# Varying an antibody Fv against a Leptospiraceae VapC toxin

The target is a VapC family toxin from a type II toxin-antitoxin system of Leptospiraceae. The antibody faces a largely hydrophobic helical surface, bordered by loops that carry prolines and acidic residues.

Target sequence: MRTILLDTQIILWFLLEDPKLPPIIKELCKEDQVRLLFHQVSLWEIQIKYDLGKLPLPEMPGYFLVNACIQSGLEKSVMQDEAIFFLTRLPNIHRDPFDRLLLSHAMINGWEFATTDEILKKYPVRILENIKT

Starting Fv: VH: QVQLVQSGAEVKKPGASVKVSCKAFGYFFTRHEIHWVRQAPGQGLEWVGWINPNSGETNYAQKFQGRVTMTRDTSISTAYMELSRLRSDDTAVYYCARFLLLVDAFFIWGQGTMVTVSS VL: DIQMTQSPSSVSASVGDRVTIACRASESVERALNWYQQRPGKAPQLLIYAASVLKSGVPSRFSGSGSGTDFTLTINSLQPEDFATYYCQQTESEPYTFGGGTKLEIK

Predicted complex (target, then binder):
């Protein structure tokens, strides 16, 4: 059983059917032995982007976003206190608090992390292999 | 690769029924609503209703309540629309379209099925 | 039901022109407004969703604007392939209603 946490951008590409979505994500979605996770932190980040006008959608994402994720075969994961506390152990590679919380959750749970961001790949986390757009 | 393929044209008499099929390719059929939209010759687009292929839940425009039935067969990734008690003003091209929830839009359309109702 | 009023019903223009099509909703649809292009004998194709977001692969000469009740589709530098009928659609509230269409004819 592989458990893979998706970064926020990959979730958006997946739900919007954006051609930038790495093909491996579509393939993994079909596999019984793979759990693809969206995290509560990503819901928070998407809500902020929408409220700031940086993510135009027909309406406020809210439960439409949650339902779209679940309907698409993604599994919800939630904030863990231990991941918050683990932030102090992360290297100071970049400053994005959403990315750092996602990385922290992936690290403490031993999850693979799916991202196309080369900066995030520098963290000591198991990066999903063969992720190309 | 993602596409909706509909059944062929139909010619029916008033009072009959027609059942149009819409087969999905290249995506998980149960994860997106299928909507039906019709277009009478030389006219605009009219929404008929939708089916959720996962649950089988449907919702129909009031105009079609009691005459339309939407169903699906998940084993062959196919949605159906049946319209009964046909009248001449039901003559139209009937489209199926896949609804993308996050953006509330019809991203993929079937090629359309011409249904002609004539005596 | 939310009624969608589209104007003009038809327009003739030359290649290279700028064309603007208006769509008005009978009540607010926020940004739940889509634009479709239908070429003769073909199914409609999505151009714009959420009032202003181009579907991937749609040329940048197309743009959408507006929110609430008043919306606009603009085609800059009209091309011969843009000969088609254009429909707006609201998806705020079922039934999902369409405008009456605007037929764009190229001179």
């Amino acid at each position: 059983m592989r458990t893979i946490l998706l970064d926020t951008q990959i979730i958006l590409w997946f739900l919007l059917e954006d051609p930038k979505l790495p093909p491996i994500i579509k393939e993994l979605c079909k596999e019984d032995q793979v759990r693809l996770l969206f995290h509560q932190v990503s819901l928070w980040e998407i809500q902020i982007k929408y409220d700031l006008g940086k993510l135009p959608l027909p309406e406020m994402p809210g439960y439409f976003l949650v339902n779209a994720c679940i309907q698409s075969g993604l599994e919800k994961s939630v904030m863990q206190d231990e991941a918050i506390f683990f932030l102090t152990r992360l290297p100071n590679i970049h400053r994005d608090p959403f990315d750092r919380l996602l990385l922290s959750h992936a690290m403490i749970n031993g999850w693979e992390f799916a991202t196309t961001d080369e900066i995030l790949k520098k963290y000591p986390v198991r990066i999903l292999e063969n992720i190309k757009t | 690769q993602v596409q909706l393929v509909q059944s062929g044209a139909e010619v029916k008499k008033p009072g009959a029924s027609v059942k149009v099929s819409c087969k999905a390719f290249g995506y998980f059929f149960t994860r997106h609503e299928i909507h039906w939209v019709r277009q009478a010759p030389g006219q605009g687009l009219e929404w008929v209703g939708w089916i959720n292929p996962n649950s089988g839940e449907t919702n129909y425009a009031q105009k079609f309540q009691g005459r339309v039935t939407m169903t699906r067969d998940t084993s062959i990734s196919t949605a159906y629309m049946e319209l009964s008690r046909l009248r001449s003003d039901d003559t139209a091209v009937y489209y199926c379209a896949r609804f993308l929830l996050l953006v509330d839009a019809f991203f993929i359309w079937g090629q359309g099925t011409m249904v002609t109702v004539s005596s | 039901d939310i009624q969608m009023t589209q104007s003009p019903s038809s327009v003739s223009a030359s290649v290279g022109d700028r064309v603007t099509i208006a769509c008005r909703a009978s009540e607010s649809v926020e940004r739940a407004l889509n634009w479709y292009q239908q070429r003769p004998g073909k199914a409609p194709q999505l151009l714009i969703y959420a009032a202003s977001v181009l579907k991937s692969g749609v040329p940048s000469r197309f743009s959408g604007s507006g929110s609430g009740t008043d919306f606009t589709l603009t085609i800059n530098s009209l091309q011969p392939e843009d000969f088609a009928t254009y429909y707006c659609q609201q998806t705020e509230s079922e039934p999902y209603t369409f405008g009456g269409g605007t037929k764009l004819e190229i001179k």

Residues are numbered sequentially along each chain, without an antibody numbering scheme, and binder residues are marked VH or VL. All structures and effects on binding described here are computed predictions, not laboratory measurements.

At the start, CDR-H3 lays a run of leucines across target L15, L16, L57, L65, N67 and A68, with target E17 and E59 close by. CDR-H1 reaches target C29, K30, Q71 and S72, while VL lies mainly along the target loop from P56 to E59.

## Step 1: VH L101->V

VH L101, in CDR-H3, rests against the helical target residues N67 and A68. With valine, the modelled interaction gets weaker, and the starting design stays. No reliable pose emerges, but the shorter side chain may fail to reach the helix.

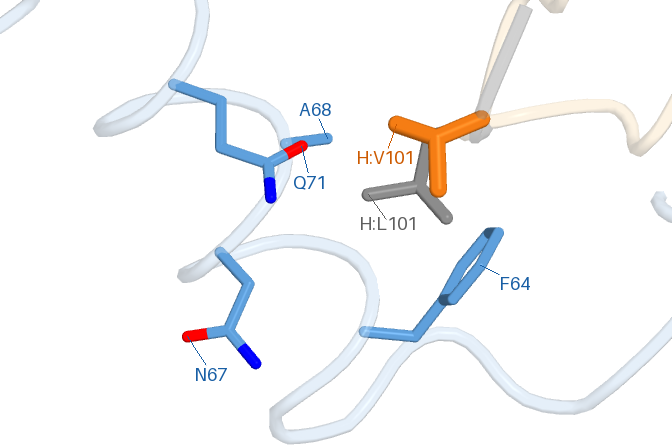
VH L101->V, with the old side chain in gray, the new one in orange, and target F64, N67, A68 and Q71 in blue. Each close-up shows one of several predicted models, with close polar atoms joined by dashes; the text counts only contacts that most of the models share.

## Step 2: VL V53->Y

In CDR-L2, VL V53 makes a nonpolar contact with target P56. Tyrosine weakens the modelled interaction and is not kept. The placement of this variant is uncertain, so crowding of the target loop by the ring is only a possible explanation.

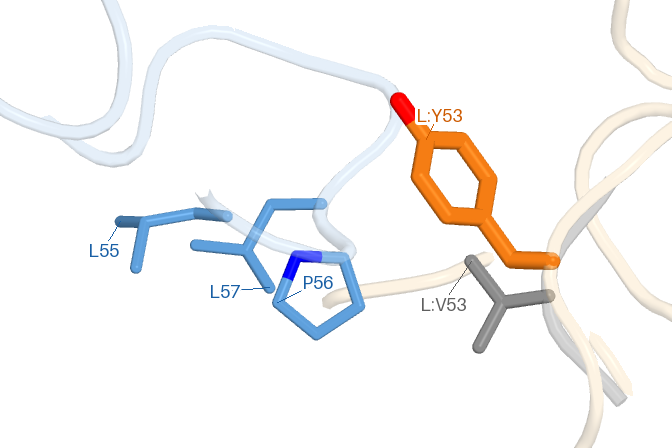
VL V53->Y beside target L55, P56 and L57.

## Step 3: VH L101->Y

This replacement puts an aromatic ring where VH L101 meets target N67 and A68. The modelled interaction gets weaker, so leucine remains. There is no dependable pose to inspect. Taken with the valine result, it suggests a space suited to an aliphatic side chain of about leucine's size.

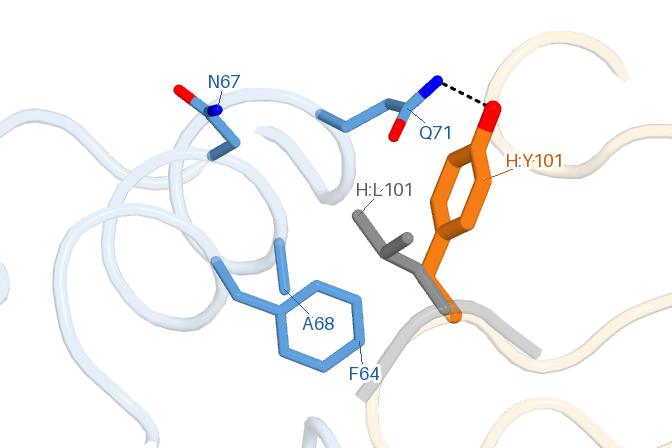
VH L101->Y with target F64, N67, A68 and Q71.

## Step 4: VH V103->A

VH V103, in CDR-H3, only grazes target L16 and P58. Trimming it to alanine makes the modelled interaction much stronger, and this becomes the best design so far.

Alanine's contact with those residues is just as light, and the differences lie around it. VH L102 gains packing against target F64, and the framework residue VL Y49 against target L16, while VH R31 stops packing against target Q71. Valine's bulk probably keeps its neighbours from settling onto the hydrophobic surface.

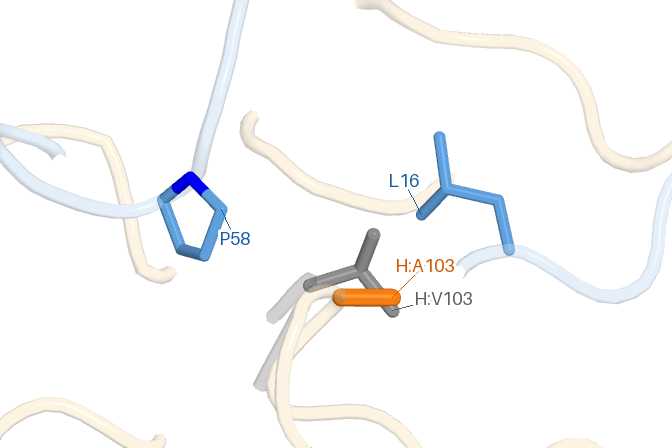
VH V103->A near target L16 and P58.

## Step 5: VH A103->W

The new VH A103, lightly touching target L16 and P58, is replaced by tryptophan. The modelled interaction becomes much weaker, and alanine is retained. The variant cannot be placed with confidence, but an indole is plausibly too large for a position where alanine outperforms valine.

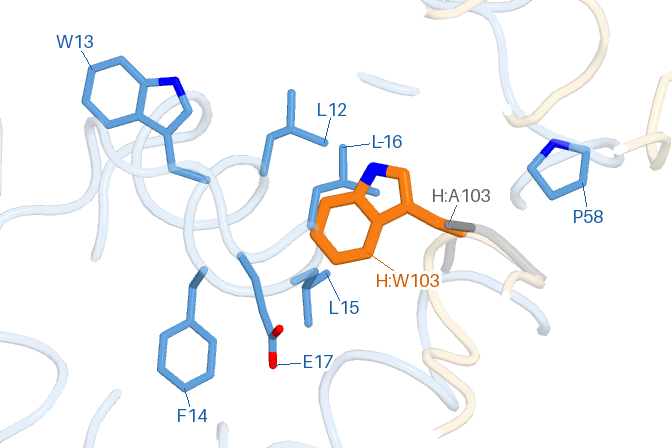
VH A103->W laid onto the earlier design's pose, with target L12 through E17 and P58.

## Step 6: VH L102->W

VH L102 sits among target L15, L16, L57, F64 and A68, in the middle of the hydrophobic patch. Tryptophan here gives a much weaker modelled interaction and is dropped. No trustworthy pose results. A broad, rigid ring probably cannot fit where leucine does, even though both are hydrophobic.

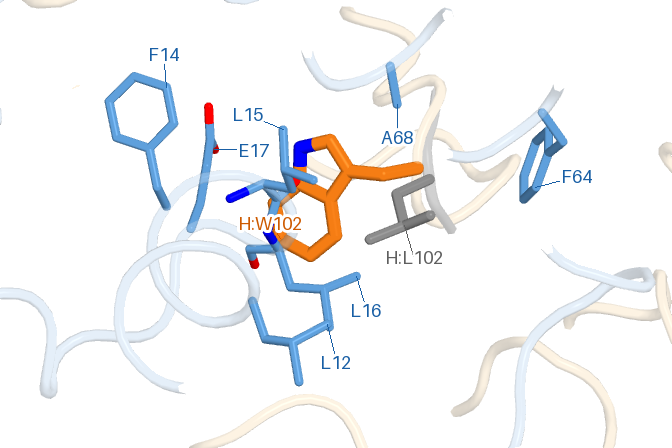
VH L102->W laid onto the earlier design's pose, among target residues including L15, L16, F64 and A68.

## Step 7: VH R31->T

VH R31, in CDR-H1, hydrogen-bonds through its backbone to target Q71. It also lies against target S72 and bonds to that residue's backbone. With threonine, the modelled interaction gets much weaker, so arginine stays.

The new contacts are unknown because the pose is unreliable. Threonine can donate a hydrogen bond, but it is likely too short to reach the target backbone as arginine does.

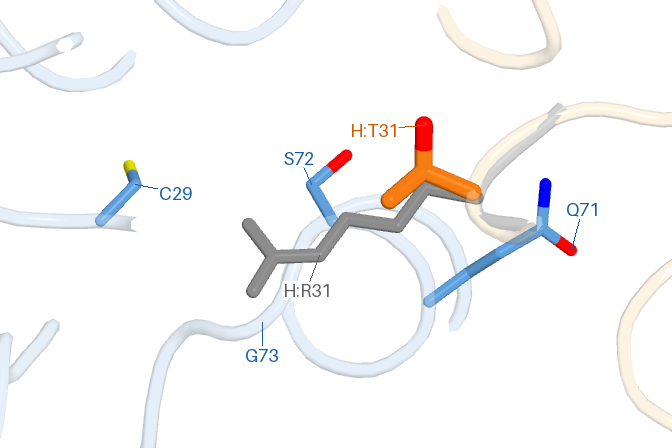
VH R31->T laid onto the earlier design's pose, near target C29, Q71, S72 and G73.

## Step 8: VH F107->N

Near the end of CDR-H3, VH F107 makes only marginal contact with target L16. Asparagine strengthens the modelled interaction and is carried forward alongside VH A103.

VH N107 forms a hydrogen bond to target E17, which is also the salt-bridge partner of VH R98. The likely benefit is that an underused nonpolar ring gives way to an amide able to donate a hydrogen bond to an acidic neighbour.

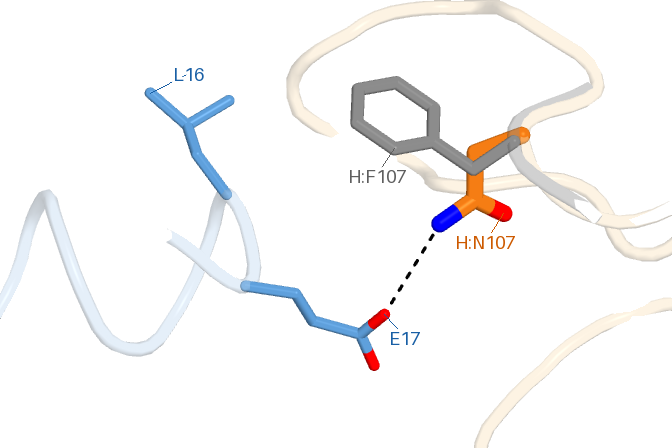
VH F107->N next to target L16 and E17.

## Step 9: VH L102->G

In the best design so far, VH L102 contacts target L15, L16, L57, F64, L65 and A68. Glycine removes that side chain entirely. The modelled interaction gets much weaker, and leucine is kept.

The Fv adopts a different pose, in which the backbone of VH G102 hydrogen-bonds to target Q71. This suggests that leucine anchors the original arrangement, although glycine's flexibility may also matter. With tryptophan also disfavored, the patch seems to need filling by a side chain of suitable size.

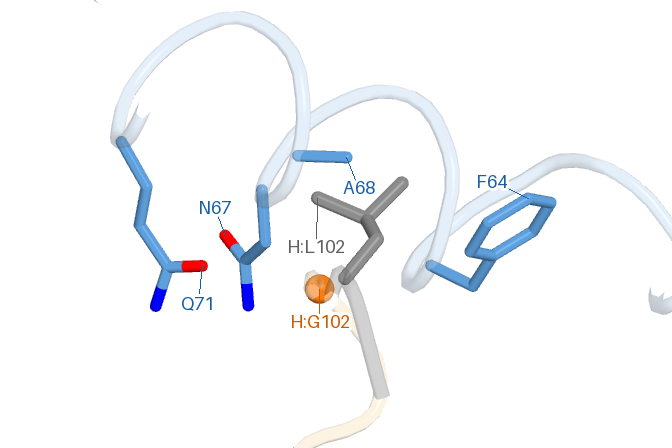
VH L102->G with the old binder laid onto the new pose, showing target F64, N67, A68 and Q71.

## Step 10: VL A32->W

VL A32, in CDR-L1, just brushes target P58. Replacing it with tryptophan leaves the modelled interaction much weaker, and the variant is set aside. It has no well-defined pose, but there may be too little room for an indole beside the target loop. A light contact need not mean there is space to fill.

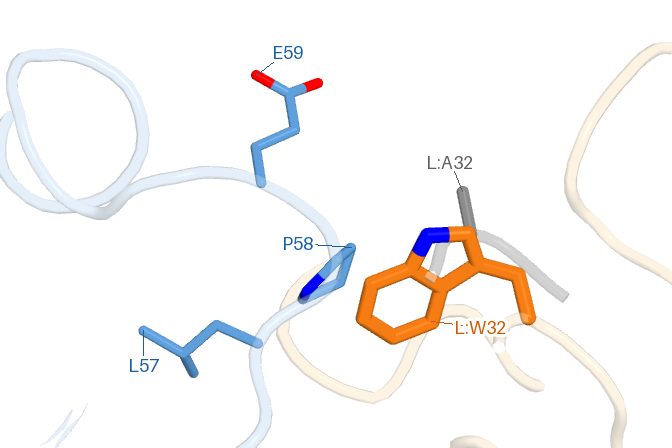
VL A32->W beside target L57, P58 and E59.

## Step 11: VH D104->K

VH D104, in CDR-H3, lies against target P58 and F64, with its carboxylate near that of target E59. On reversing the charge, the modelled interaction gets much stronger. Lysine joins VH A103 and VH N107 in the best design so far.

VH K104 keeps the packing against target P58 and F64 and forms a salt bridge with E59. Turning repulsion into attraction probably accounts for the gain. It comes even though VL E92 is again close to the like charge of target E59, as it is in the starting design.

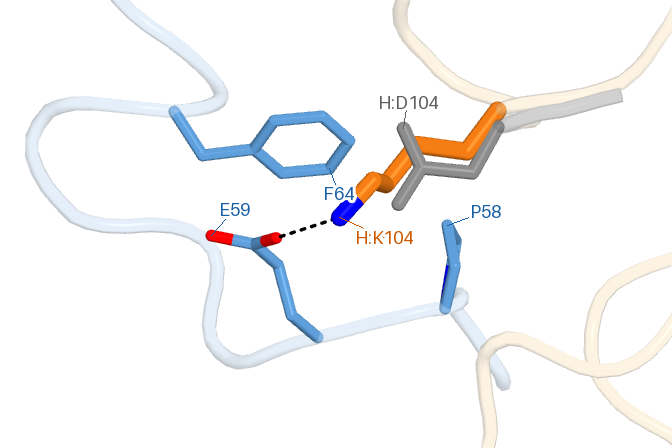
VH D104->K with target P58, E59 and F64.

## Step 12: VH R98->K

At the base of CDR-H3, VH R98 forms a salt bridge with target E17. With lysine, the modelled interaction is about the same, and arginine stays.

Lysine preserves the bridge, which suggests that positive charge matters more here than the group carrying it. VL E92 is also no longer close to target E59, without any evident net benefit.

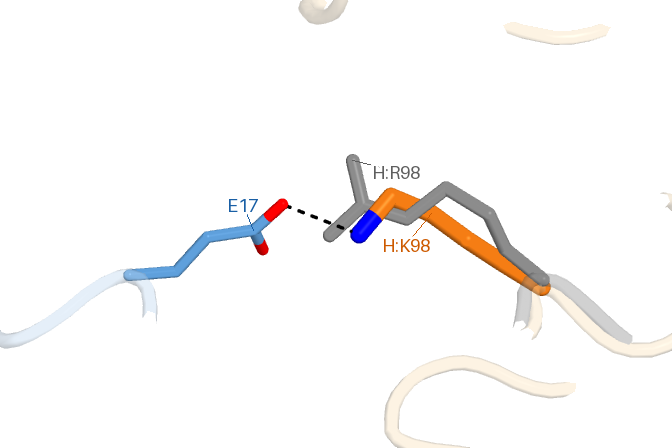
VH R98->K and target E17.

## Step 13: VH N107->K

VH N107, hydrogen-bonded to target E17, is replaced by lysine. The modelled interaction is essentially unchanged, so asparagine remains.

VH K107 bonds to the backbone of target L16 and E17, and no salt bridge appears. Either donor seems to serve at this position, with no apparent advantage from the added charge.

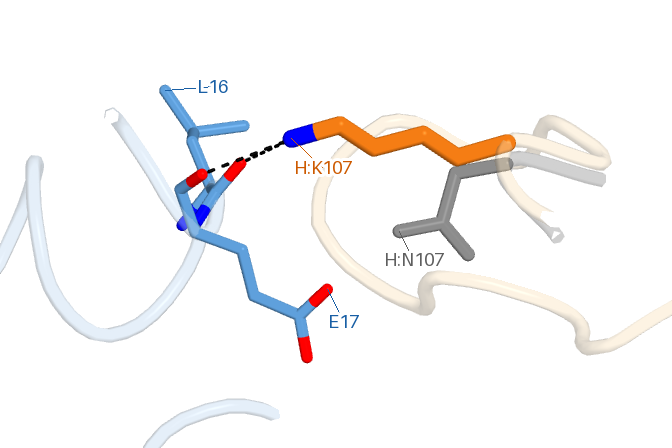
VH N107->K near target L16 and E17.

## Step 14: VL R31->Q

VL R31, in CDR-L1, leans on target P58. Glutamine makes the modelled interaction neither appreciably stronger nor weaker, and it is not adopted. It rests on the same proline, so this contact probably depends on features the two residues share and little on charge.

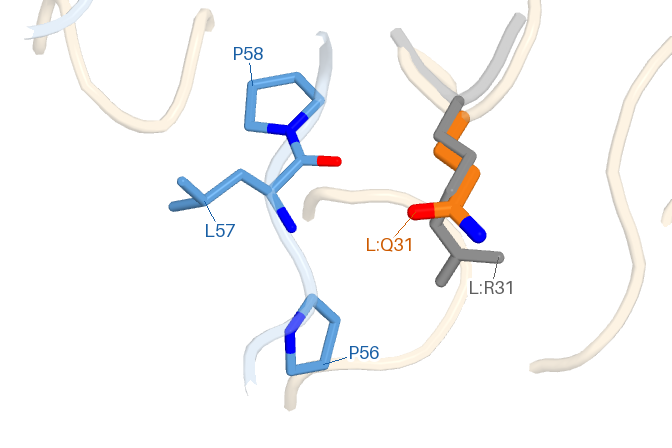
VL R31->Q alongside target P56, L57 and P58.

## Step 15: VL E30->M

The neighbouring VL E30 is at the fringe of the interface, scarcely reaching target P58 and E59. The modelled interaction holds steady with methionine, and glutamate is retained.

Methionine is just as peripheral. Removing a negative charge apparently does little when the residue is so loosely engaged with target E59.

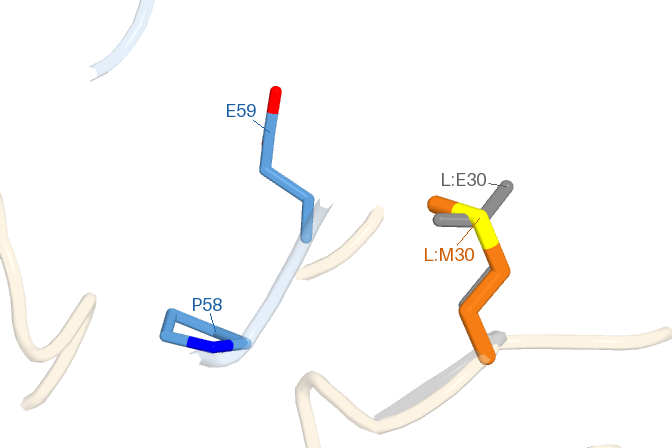
VL E30->M near target P58 and E59.

## Step 16: VH A103->W

VH A103 still skims target L16 and P58, and tryptophan is now tested with VH K104 and VH N107 present. The modelled interaction gets much weaker, so alanine stays.

This time there is a pose to read. VH W103 presses against target L16 and hydrogen-bonds to its backbone. VH R31 gains a bond to the backbone of target C29, and VL R31 a backbone-to-backbone bond with target P58. However, VH L100 and VL Y49 lose their packing against target L16, VH L102 loses target A68, and VL E30 comes near the like charge of target E59. The indole appears to make its own contacts at the cost of more valuable packing around it.

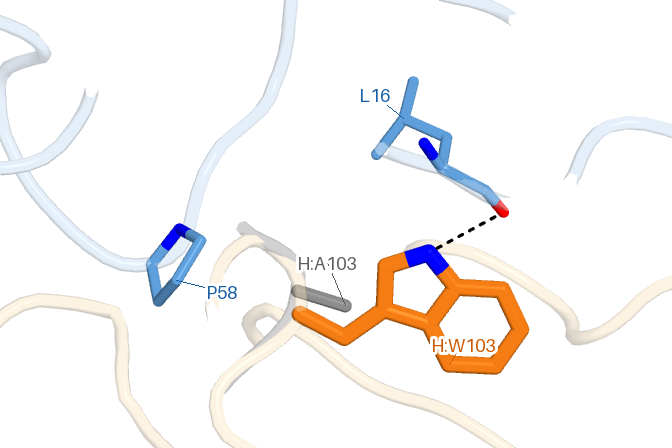
VH A103->W with target L16 and P58.

## Step 17: VH L101->I

In the best design so far, VH L101 contacts target F64 and A68. Its isomer isoleucine leaves the modelled interaction about where it was, and leucine is kept.

VH I101 lies against target A68 and Q71, while VH R31 loses its backbone hydrogen bond to Q71. Isoleucine branches near the backbone just as valine does, so valine's poorer result more likely reflects size than branching.

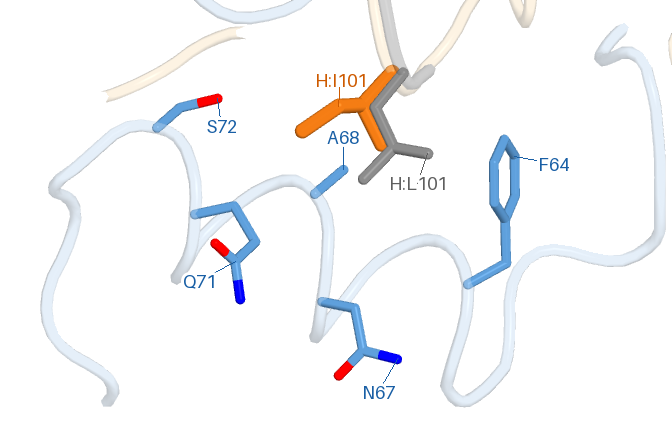
VH L101->I with target F64, N67, A68, Q71 and S72.

## The final design and what the target wants

The best design overall is the one from step 11, carrying VH V103->A/D104->K/F107->N. Its modelled interaction is much stronger than that of the start, and its interface is predicted with confidence.

Final Fv: VH: QVQLVQSGAEVKKPGASVKVSCKAFGYFFTRHEIHWVRQAPGQGLEWVGWINPNSGETNYAQKFQGRVTMTRDTSISTAYMELSRLRSDDTAVYYCARFLLLAKAFNIWGQGTMVTVSS VL: DIQMTQSPSSVSASVGDRVTIACRASESVERALNWYQQRPGKAPQLLIYAASVLKSGVPSRFSGSGSGTDFTLTINSLQPEDFATYYCQQTESEPYTFGGGTKLEIK

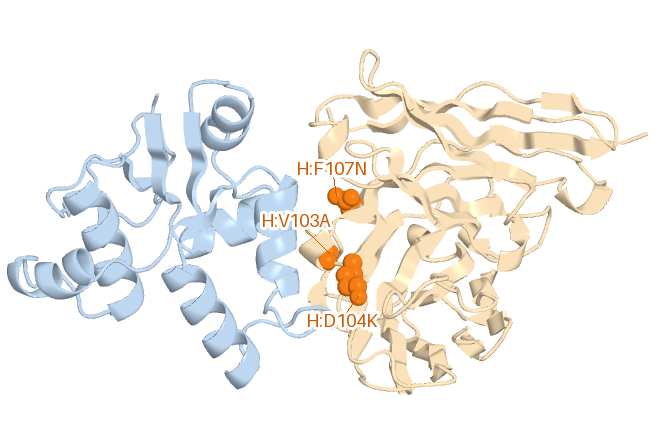
The whole final complex, with the target in pale blue, the binder in pale orange and the side chains that differ from the start as orange spheres.

The predictions favor a CDR-H3 with a medium-sized aliphatic core. VH L102 fills the patch formed by target L15, L16, L57, F64 and A68, with VH L100 covering target L16 and either leucine or isoleucine at VH 101 against target A68. Alanine is preferred at VH 103, probably because it lets these residues and VL Y49 sit close.

Around that core, they favor partners for the target's polar groups: a positive charge at VH 104 for target E59, and both a positive charge at VH 98 and a hydrogen-bond donor at VH 107 for target E17. At VH 31, beside target Q71 and S72, arginine is strongly preferred to threonine.

Along the target's P56 to P58 loop, the compact VL A32 and VL V53 fare better than the aromatics tried, while VL 30 and VL 31 tolerate the replacements tested. The predictions argue against large rings at VH 101 to 103, against shortening VH L101 or VH L102, and against an acidic residue at VH 104 facing target E59.